Side-chain changes in a minibinder for a bacterial MPN domain-containing protein

The target is a bacterial MPN domain-containing protein: MKKSVLVISKEHIDFVGKHGEEAYPGEACGIILGHIEDKEDGIFFITKDLKRAKNLSDNPLRFYLDPKDFLQIQEEADKNGLEIIGIYHTHPDHPPIASQYDLESAIEGLFYLILSILGGKPANFKGWVLDQESKVRKFVESEVRVIK

The starting binder is: SKYRIAVKYASNFLEQIKGDPDKVFDVHMILLEGKELLIEDLKEYIEELEEEIANGENPGKVEEIKEDIEESKEFLVQTKAEYKELYDEIFNN

Co-folded model of the target and the binder:
């Protein structure tokens, strides 16, 4: 299986962290916009913009990204020549490990960025994509490459 | 197509909430809107490709473009059928 890499700036990681701080103790979520480049050495998810989305869940251990926001963001992205390439969300007081609930909602071909908010402060983060070669539905941890 | 991911997300979300009739209606309406946008985008895409062939643009790729048109027309027919089925489900219980 070819590796997947999210290429994302420090500023955009900070954007996710700030959203997570504001949503704490709940989960923040949003959409990653950019372009996907399929190369011999990997599939590169090149981040250009992030958009916050409404989390419809009352449960702090899961998120439900509002499908109305998803559609509206898709419409705006099309006008700006950008694609939806991923989804981010935060885990208040939990590690950045994809849960079973995250897996159930996941879409093939999108990059999932999870950032922990520990005691109300941004902490570590990890990337995940659905394994497209396995018969078993599972996430594979994938590189998050932070650039300037 | 541009709206494929948004339509797929709404469909997946609908499957997760099927036991909650208040939420189901709202998501059904979002899904109808998404399918309308996908239909319009497919029509425009097909028209653009057909115009390219008619104007003699990209003559070295005509067979590739014709294949894309055929696949897009098939997807358009499928999406229209799905829209009608969903519409009937919502309004003709």
């Amino acid at each position: 299986m070819k590796k997947s890499v999210l290429v994302i700036s420090k500023e955009h990681i900070d954007f996710v962290g700030k959203h997570g701080e504001e949503a704490y103790p709940g989960e923040a979520c949003g959409i990653i916009l950019g372009h996907i480049e399929d190369k011999e050495d990997g599939i590169f998810f090149i981040t250009k913009d992030l958009k916050r989305a409404k989390n419809l869940s009352d449960n702090p251990l899961r998120f439900y990204l509002d499908p109305k926001d998803f559609l509206q963001i898709q419409e705006e992205a099309d006008k700006n020549g950008l694609e939806i390439i991923g989804i981010y969300h935060t885990h208040p007081d939990h590690p950045p490990i994809a849960s079973q609930y995250d897996l159930e909602s996941a879409i093939e071909g999108l990059f999932y960025l999870i950032l922990s908010i520990l005691g109300g402060k941004p902490a570590n983060f990890k990337g995940w994509v659905l394994d497209q070669e396995s018969k078993v539905r599972k996430f594979v941890e994938s590189e998050v490459r932070v650039i300037k | 197509s541009k709206y494929r991911i948004a339509v797929k997300y709404a469909s997946n979300f609908l499957e997760q909430i099927k036991g909650d009739p208040d939420k189901v209606f709202d998501v059904h309406m979002i899904l109808l809107e998404g399918k309308e946008l996908l239909i319009e985008d497919l029509k425009e895409y097909i028209e653009e490709l057909e115009e390219e062939i008619a104007n003699g643009e990209n003559p070295g790729k005509v067979e590739e473009i014709k294949e894309d048109i055929e696949e897009s027309k098939e997807f358009l027919v499928q999406t229209k059928a799905e829209y009608k089925e969903l519409y009937d489900e919502i309004f003709n219980n």

All structures and binding changes here are computed predictions, not measurements.

The first design changes Tyr9 to Trp in the binder's first helix. The tyrosine hydrogen-bonds to the backbone of target Leu65 and lies against Leu65, Pro67, Phe70 and Ile107. The change seems to enhance predicted affinity, making this design the incumbent, or best so far. Tryptophan keeps those contacts and also reaches target Phe63 and Ile87, so its larger ring probably fills this hydrophobic pocket more fully.

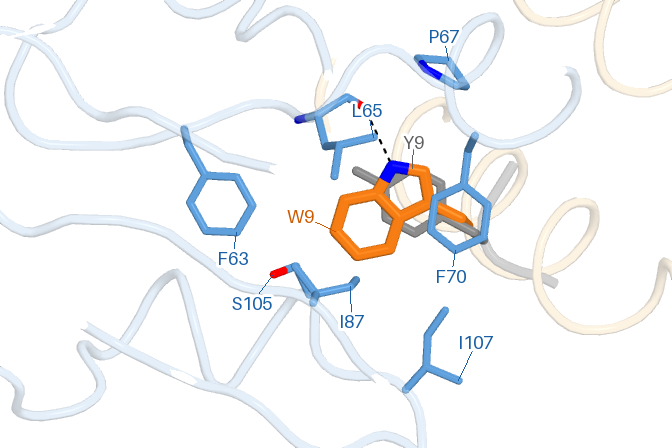
Tyr9 to Trp near target Phe63, Leu65, Phe70 and Ile87, with the old side chain gray, the new one orange and target residues blue. The close-ups each come from a single predicted structure, whose polar contacts are dashed; the text goes by what most predictions agree on, which may be fewer bonds.

Next, Ala6 to Tyr replaces a small first-helix side chain that touches target Phe70 and Leu71. Versus the incumbent, this variant is predicted to be a far weaker binder, and it is dropped. It has no reliable modelled placement on the target. The ring may be hard to accommodate in these surroundings, but there are no contacts to confirm that.

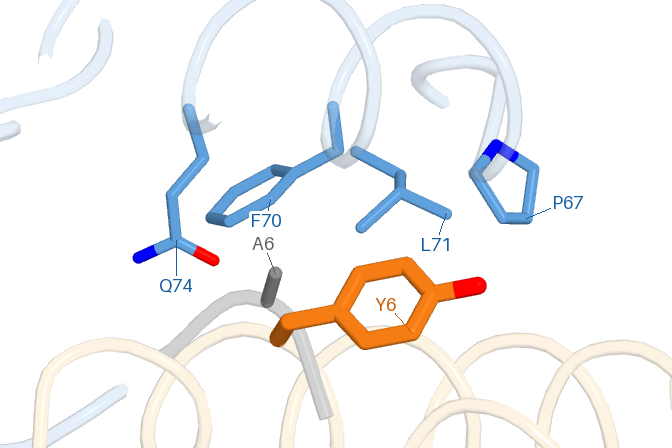
Ala6 to Tyr, with target Pro67, Phe70, Leu71 and Gln74.

Another design combines Ala6 to Tyr with Ala10 to Leu in the first helix and Val27 to Thr and Asp41 to Val in the second. Ala6 rests on target Phe70 and Leu71, Ala10 and Val27 graze Pro67, and Asp41 has no lasting contact. Together the changes are expected to strengthen the complex, and all four are carried forward.

The binder shifts, and its Tyr6 now hydrogen-bonds to the backbone of target Pro67 while lying against Phe70 and Leu71. Leu10 meets target Pro67, Val41 meets Leu71, and Thr27 stays clear. The shift and added hydrophobic contact may let the tyrosine fit, though no single change can take the credit.

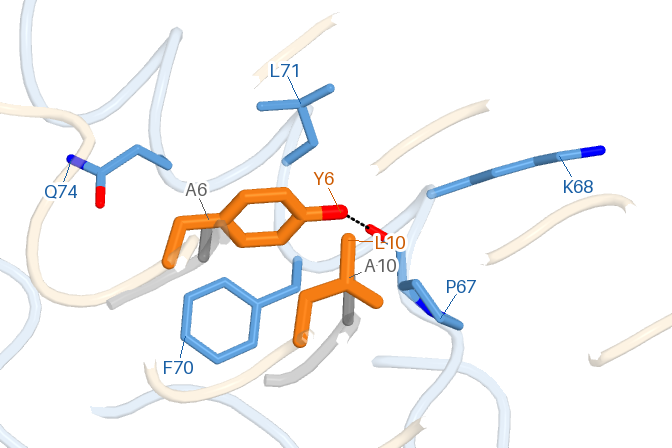
Ala6 to Tyr and Ala10 to Leu, with target Pro67, Phe70 and Leu71.

Asp20 to Trp alters a binder loop residue that forms a salt bridge with target Arg62 and a hydrogen bond with Tyr64. Modelled against the target, the variant shows a loss in affinity, so the incumbent stays. Tryptophan leans on Tyr64 but makes neither polar bond. A bulky ring seems a poor substitute at this polar spot.

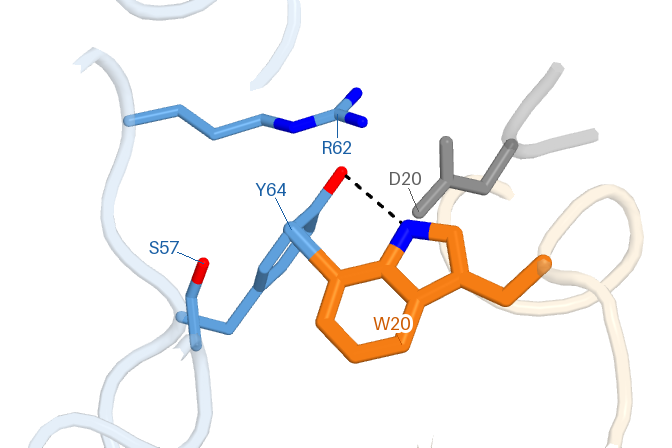
Asp20 to Trp, with target Arg62 and Tyr64.

The following design changes Lys8 to Val and Gln16 to His in the first helix, and Ile30 to Phe and Glu33 to Gln in the second. On the target, Lys8 touches Ile107, Gln16 touches Glu104 and Ser105, Ile30 touches Leu56, and Glu33 forms a salt bridge with Lys68. As a result of these changes, predicted affinity decreases, and none is kept. Val8 and Phe30 retain their partners, His16 trades target Ser105 for Tyr101, and neutral Gln33 loses contact. The missing charge pair is one plausible cause among several.

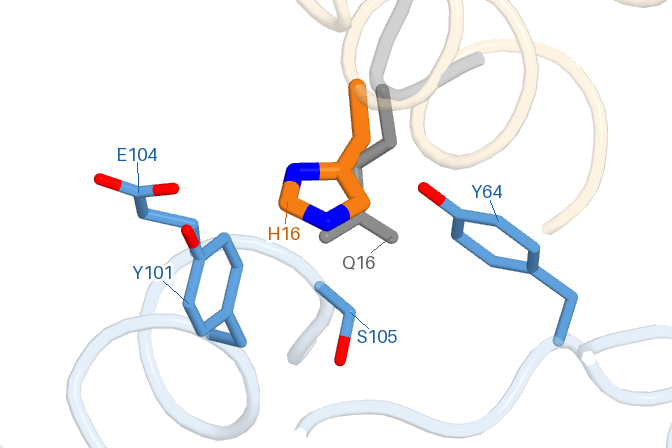
Gln16 to His, with target Tyr101, Glu104 and Ser105.

Gln16 to Met is then paired with Asp20 to Asn. The glutamine sits against target Glu104 and Ser105, and the aspartate bonds to Arg62 and Tyr64. The pair seems to leave predicted affinity about intact, and the incumbent stays. Met16 keeps the same neighbors, while Asn20 only brushes its partners. The salt bridge therefore looks dispensable here, unless the methionine or a new contact between binder Ile5 and target Ile84 compensates.

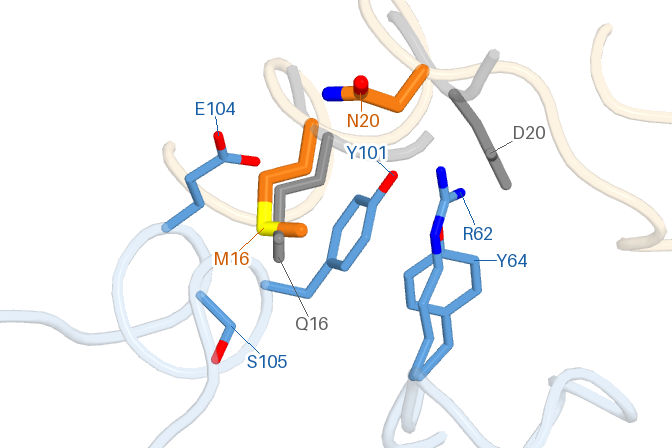
Gln16 to Met and Asp20 to Asn, with target Arg62, Tyr64, Glu104 and Ser105.

Asn12 to Asp and Gln16 to Pro both fall in the first helix. Asn12 hydrogen-bonds to the backbone of target Glu104 and Ser105 and touches Ile107, with Gln16 alongside on Glu104 and Ser105. Versus the incumbent, this variant is predicted to bind far more weakly, and it is discarded. The model finds no convincing way to seat it. Proline can disrupt a helix, and aspartate brings negative charge near target Glu104, so either could be responsible.

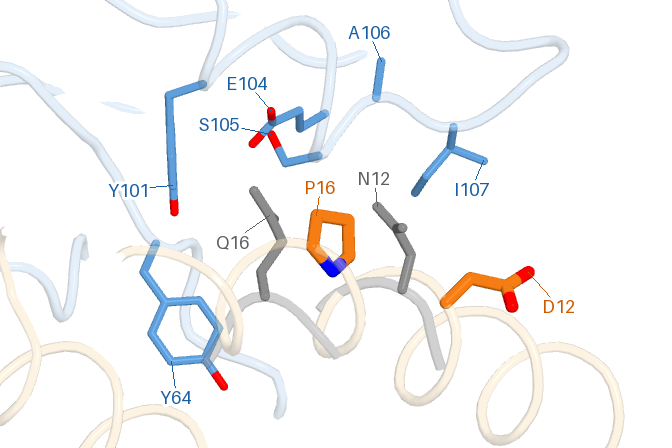
Asn12 to Asp and Gln16 to Pro, with target Glu104, Ser105 and Ile107.

The next design changes Trp9 to Tyr and, one helical turn away, Phe13 to Met. Trp9 now contacts target Leu65, Pro67 and Phe70, while Phe13 contacts Tyr64 and Pro67. The pair is expected to strengthen the complex, and this design becomes the incumbent.

Tyr9 covers the same residues, adds target Ile107 and hydrogen-bonds to the Leu65 backbone. Met13 keeps the phenylalanine's partners. After the earlier shift, tryptophan no longer reached Phe63 or Ile87, so its size may have stopped paying off. Flexible methionine may also help, and the two effects cannot be separated.

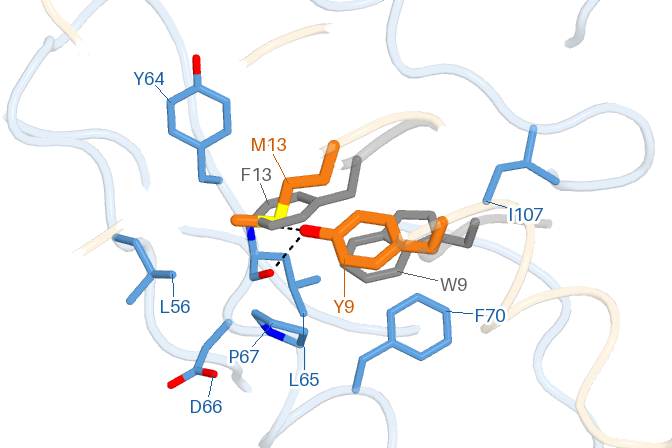
Trp9 to Tyr and Phe13 to Met, with target Tyr64, Leu65, Pro67, Phe70 and Ile107.

Val24 to Thr, in a binder loop, comes with Leu31 to Asp, Gly34 to Ala and Leu37 to Ile in the second helix. Val24 grazes target Asp58, Leu31 and Gly34 graze Pro67, and Leu37 rests on Leu71. Modelled against the target, the variant shows a large loss in affinity and is set aside. Thr24 and Ala34 remain marginal contacts, Asp31 makes none, and Ile37 moves to target Pro67 and Lys68. Binder Asp26 and Glu33 end up near target Asp58 and Asp66, respectively, suggesting a displaced helix that brings like charges together.

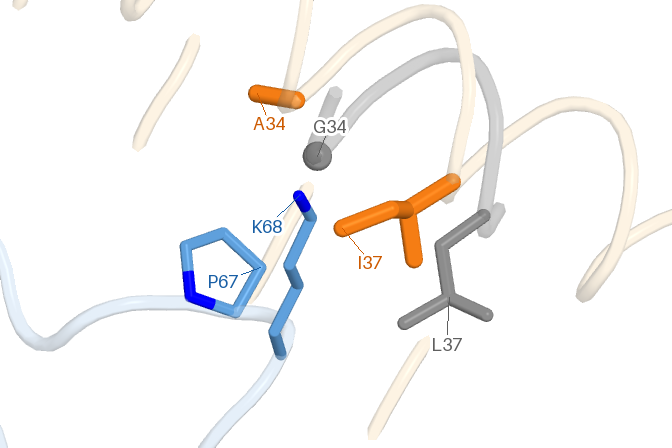
Leu37 to Ile and Gly34 to Ala near target Pro67 and Lys68, with the old binder laid onto the new pose.

Asp20 to Ser is tried with Leu31 to Ala. The loop aspartate bonds to target Arg62 and Tyr64, and the leucine only skims Pro67. As a result of the pair, predicted affinity decreases sharply, and the incumbent stays. Ser20 manages a hydrogen bond to Arg62, Ala31 loses touch, and binder Glu33 loses its salt bridge to target Lys68. Since asparagine was tolerated at position 20, suspicion also falls on losing Leu31, which may support the binder's own fold.

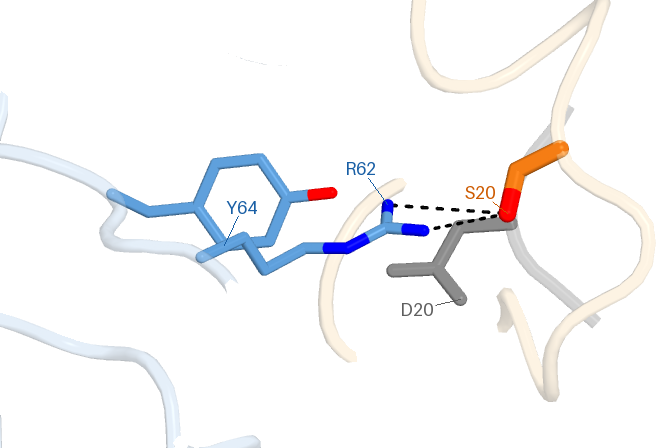
Asp20 to Ser, with target Arg62 and Tyr64.

Ile5 to Thr and Ile17 to Val shrink two first-helix side chains. Ile5 lies against target Phe70 and Leu110, and Ile17 against Tyr64. The changes seem to diminish predicted affinity and are not kept. Thr5 retains only Phe70, and Val17 scarcely reaches Tyr64. Both positions probably benefit from isoleucine's hydrophobic bulk, though their shares of the loss are unknown.

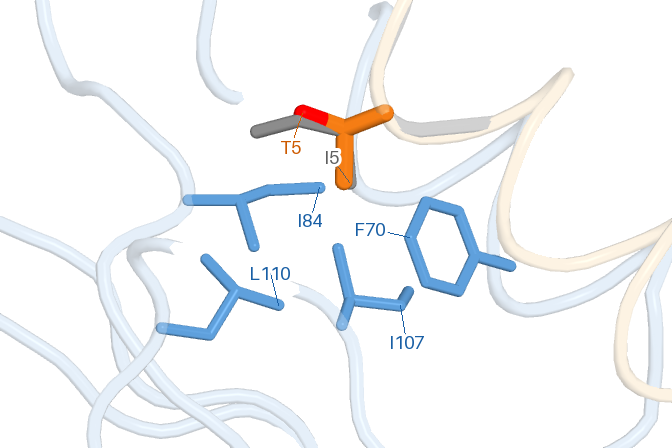
Ile5 to Thr, with target Phe70 and Leu110.

Asn12 to Ile is combined with Gly34 to Ser. In this incumbent, Asn12 hydrogen-bonds to the backbone of target Ser105 and Ala106, and Gly34 lies at the edge of Pro67. Versus the incumbent, the variant is predicted to be much the weaker binder, and it is dropped. Ile12 touches Ser105 without hydrogen bonds, Ser34 still only grazes Pro67, and binder Ile30 loses its contact with that proline. A side chain at position 34 might disturb how the second helix sits.

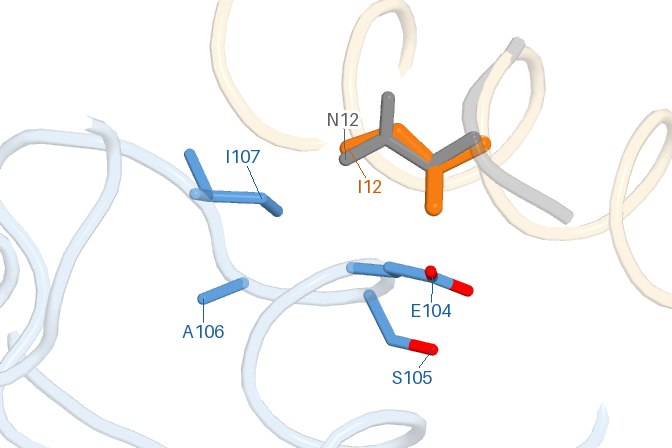
Asn12 to Ile, with target Ser105, Ala106 and Ile107.

Another design pairs Asn12 to Ile with Leu38 to Ile. Asn12 bonds to the target backbone as before, while Leu38, in the second helix, has no persistent target contact. The pair is expected to weaken the complex greatly, so the incumbent stays. Ile12 again touches target Ser105, Ile38 remains off the interface, and binder Tyr9 loses target Pro67. The contacts do not explain so large a drop, although isoleucine's branching close to the backbone could upset the binder's internal packing.

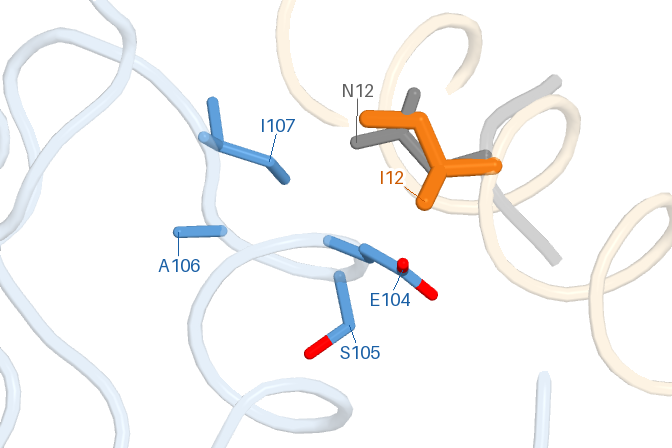
Asn12 to Ile, with target Glu104, Ser105 and Ala106.

Lys2 to Arg, in the binder's opening loop, accompanies Ile17 to Thr. Lys2 makes a backbone hydrogen bond with target Gln74 and a salt bridge with Asp78, while Ile17 rests on Tyr64. Modelled against the target, the variant shows a loss in affinity and is not adopted. Arg2 keeps the salt bridge but not the hydrogen bond. Thr17 leaves Tyr64, which also loses its bond to binder Asp20. As with valine, a smaller residue at position 17 may leave Tyr64 poorly covered.

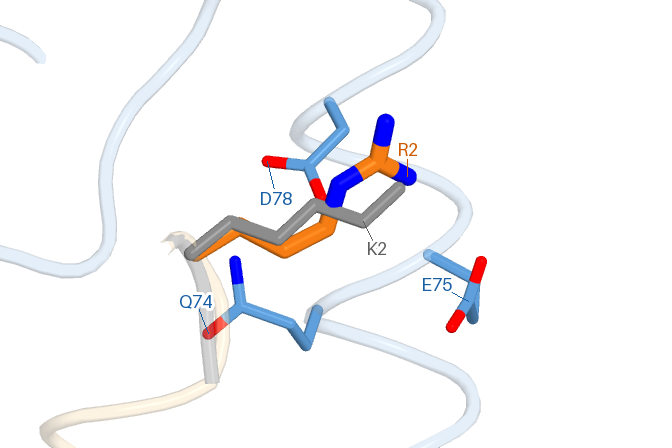
Lys2 to Arg, with target Gln74 and Asp78.

Asn12 to Ile is also tried alone, replacing the residue that bonds to the backbone of target Ser105 and Ala106. With this change, predicted affinity roughly holds, and the incumbent stays. Ile12 simply lies against Ser105, so those hydrogen bonds appear optional. The earlier large losses thus point to Gly34 to Ser and Leu38 to Ile, either in themselves or in combination with Ile12.

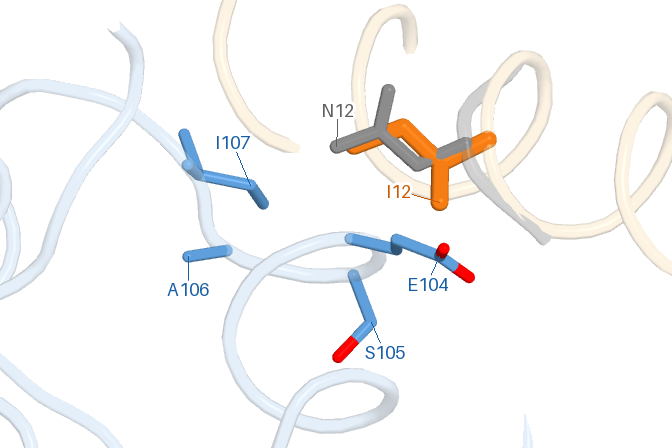
Asn12 to Ile alone, with target Ser105, Ala106 and Ile107.

The best design overall is the one that introduced Met13 and restored Tyr9. It is predicted to bind far better than the start, with a confidently modelled interface. Its net changes are Ala6 to Tyr, Ala10 to Leu, Phe13 to Met, Val27 to Thr and Asp41 to Val.

Its sequence is: SKYRIYVKYLSNMLEQIKGDPDKVFDTHMILLEGKELLIEVLKEYIEELEEEIANGENPGKVEEIKEDIEESKEFLVQTKAEYKELYDEIFNN

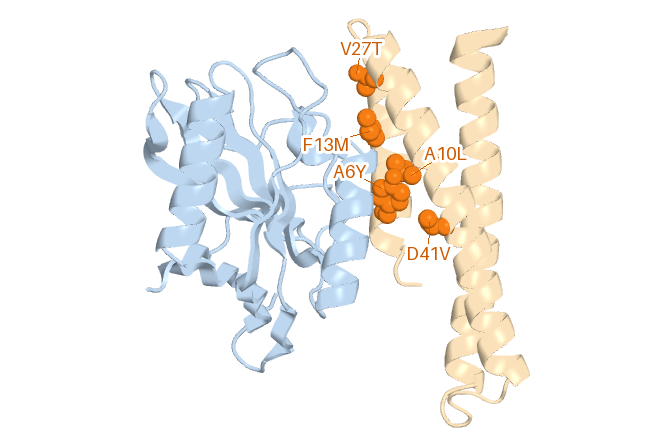
The final complex, with the target pale blue, the binder pale orange and side chains that differ from the start as orange spheres.

The predictions favor a binder that covers the target's hydrophobic surface around Tyr64, Leu65, Pro67, Phe70, Leu71, Ile107 and Leu110. Binder positions 6 and 9 suit aromatic rings that also hydrogen-bond to the target backbone, although Tyr6 helps only as part of a group of changes. Hydrophobic side chains at binder positions 5, 10, 13, 17, 30, 37 and 41 complete the cover. Around it, binder Lys2, Asp20 and Glu33 complement target Asp78, Arg62 and Lys68, though the charge at position 20 looks negotiable, as does polarity at 12 and 16.

The predictions disfavor tryptophan at binder position 20. On the less certain evidence of combined changes, they also disfavor shrinking Ile5 or Ile17, placing proline in the first helix, and replacing Leu31, Gly34 or Leu38, even though those three have little or no contact with the target.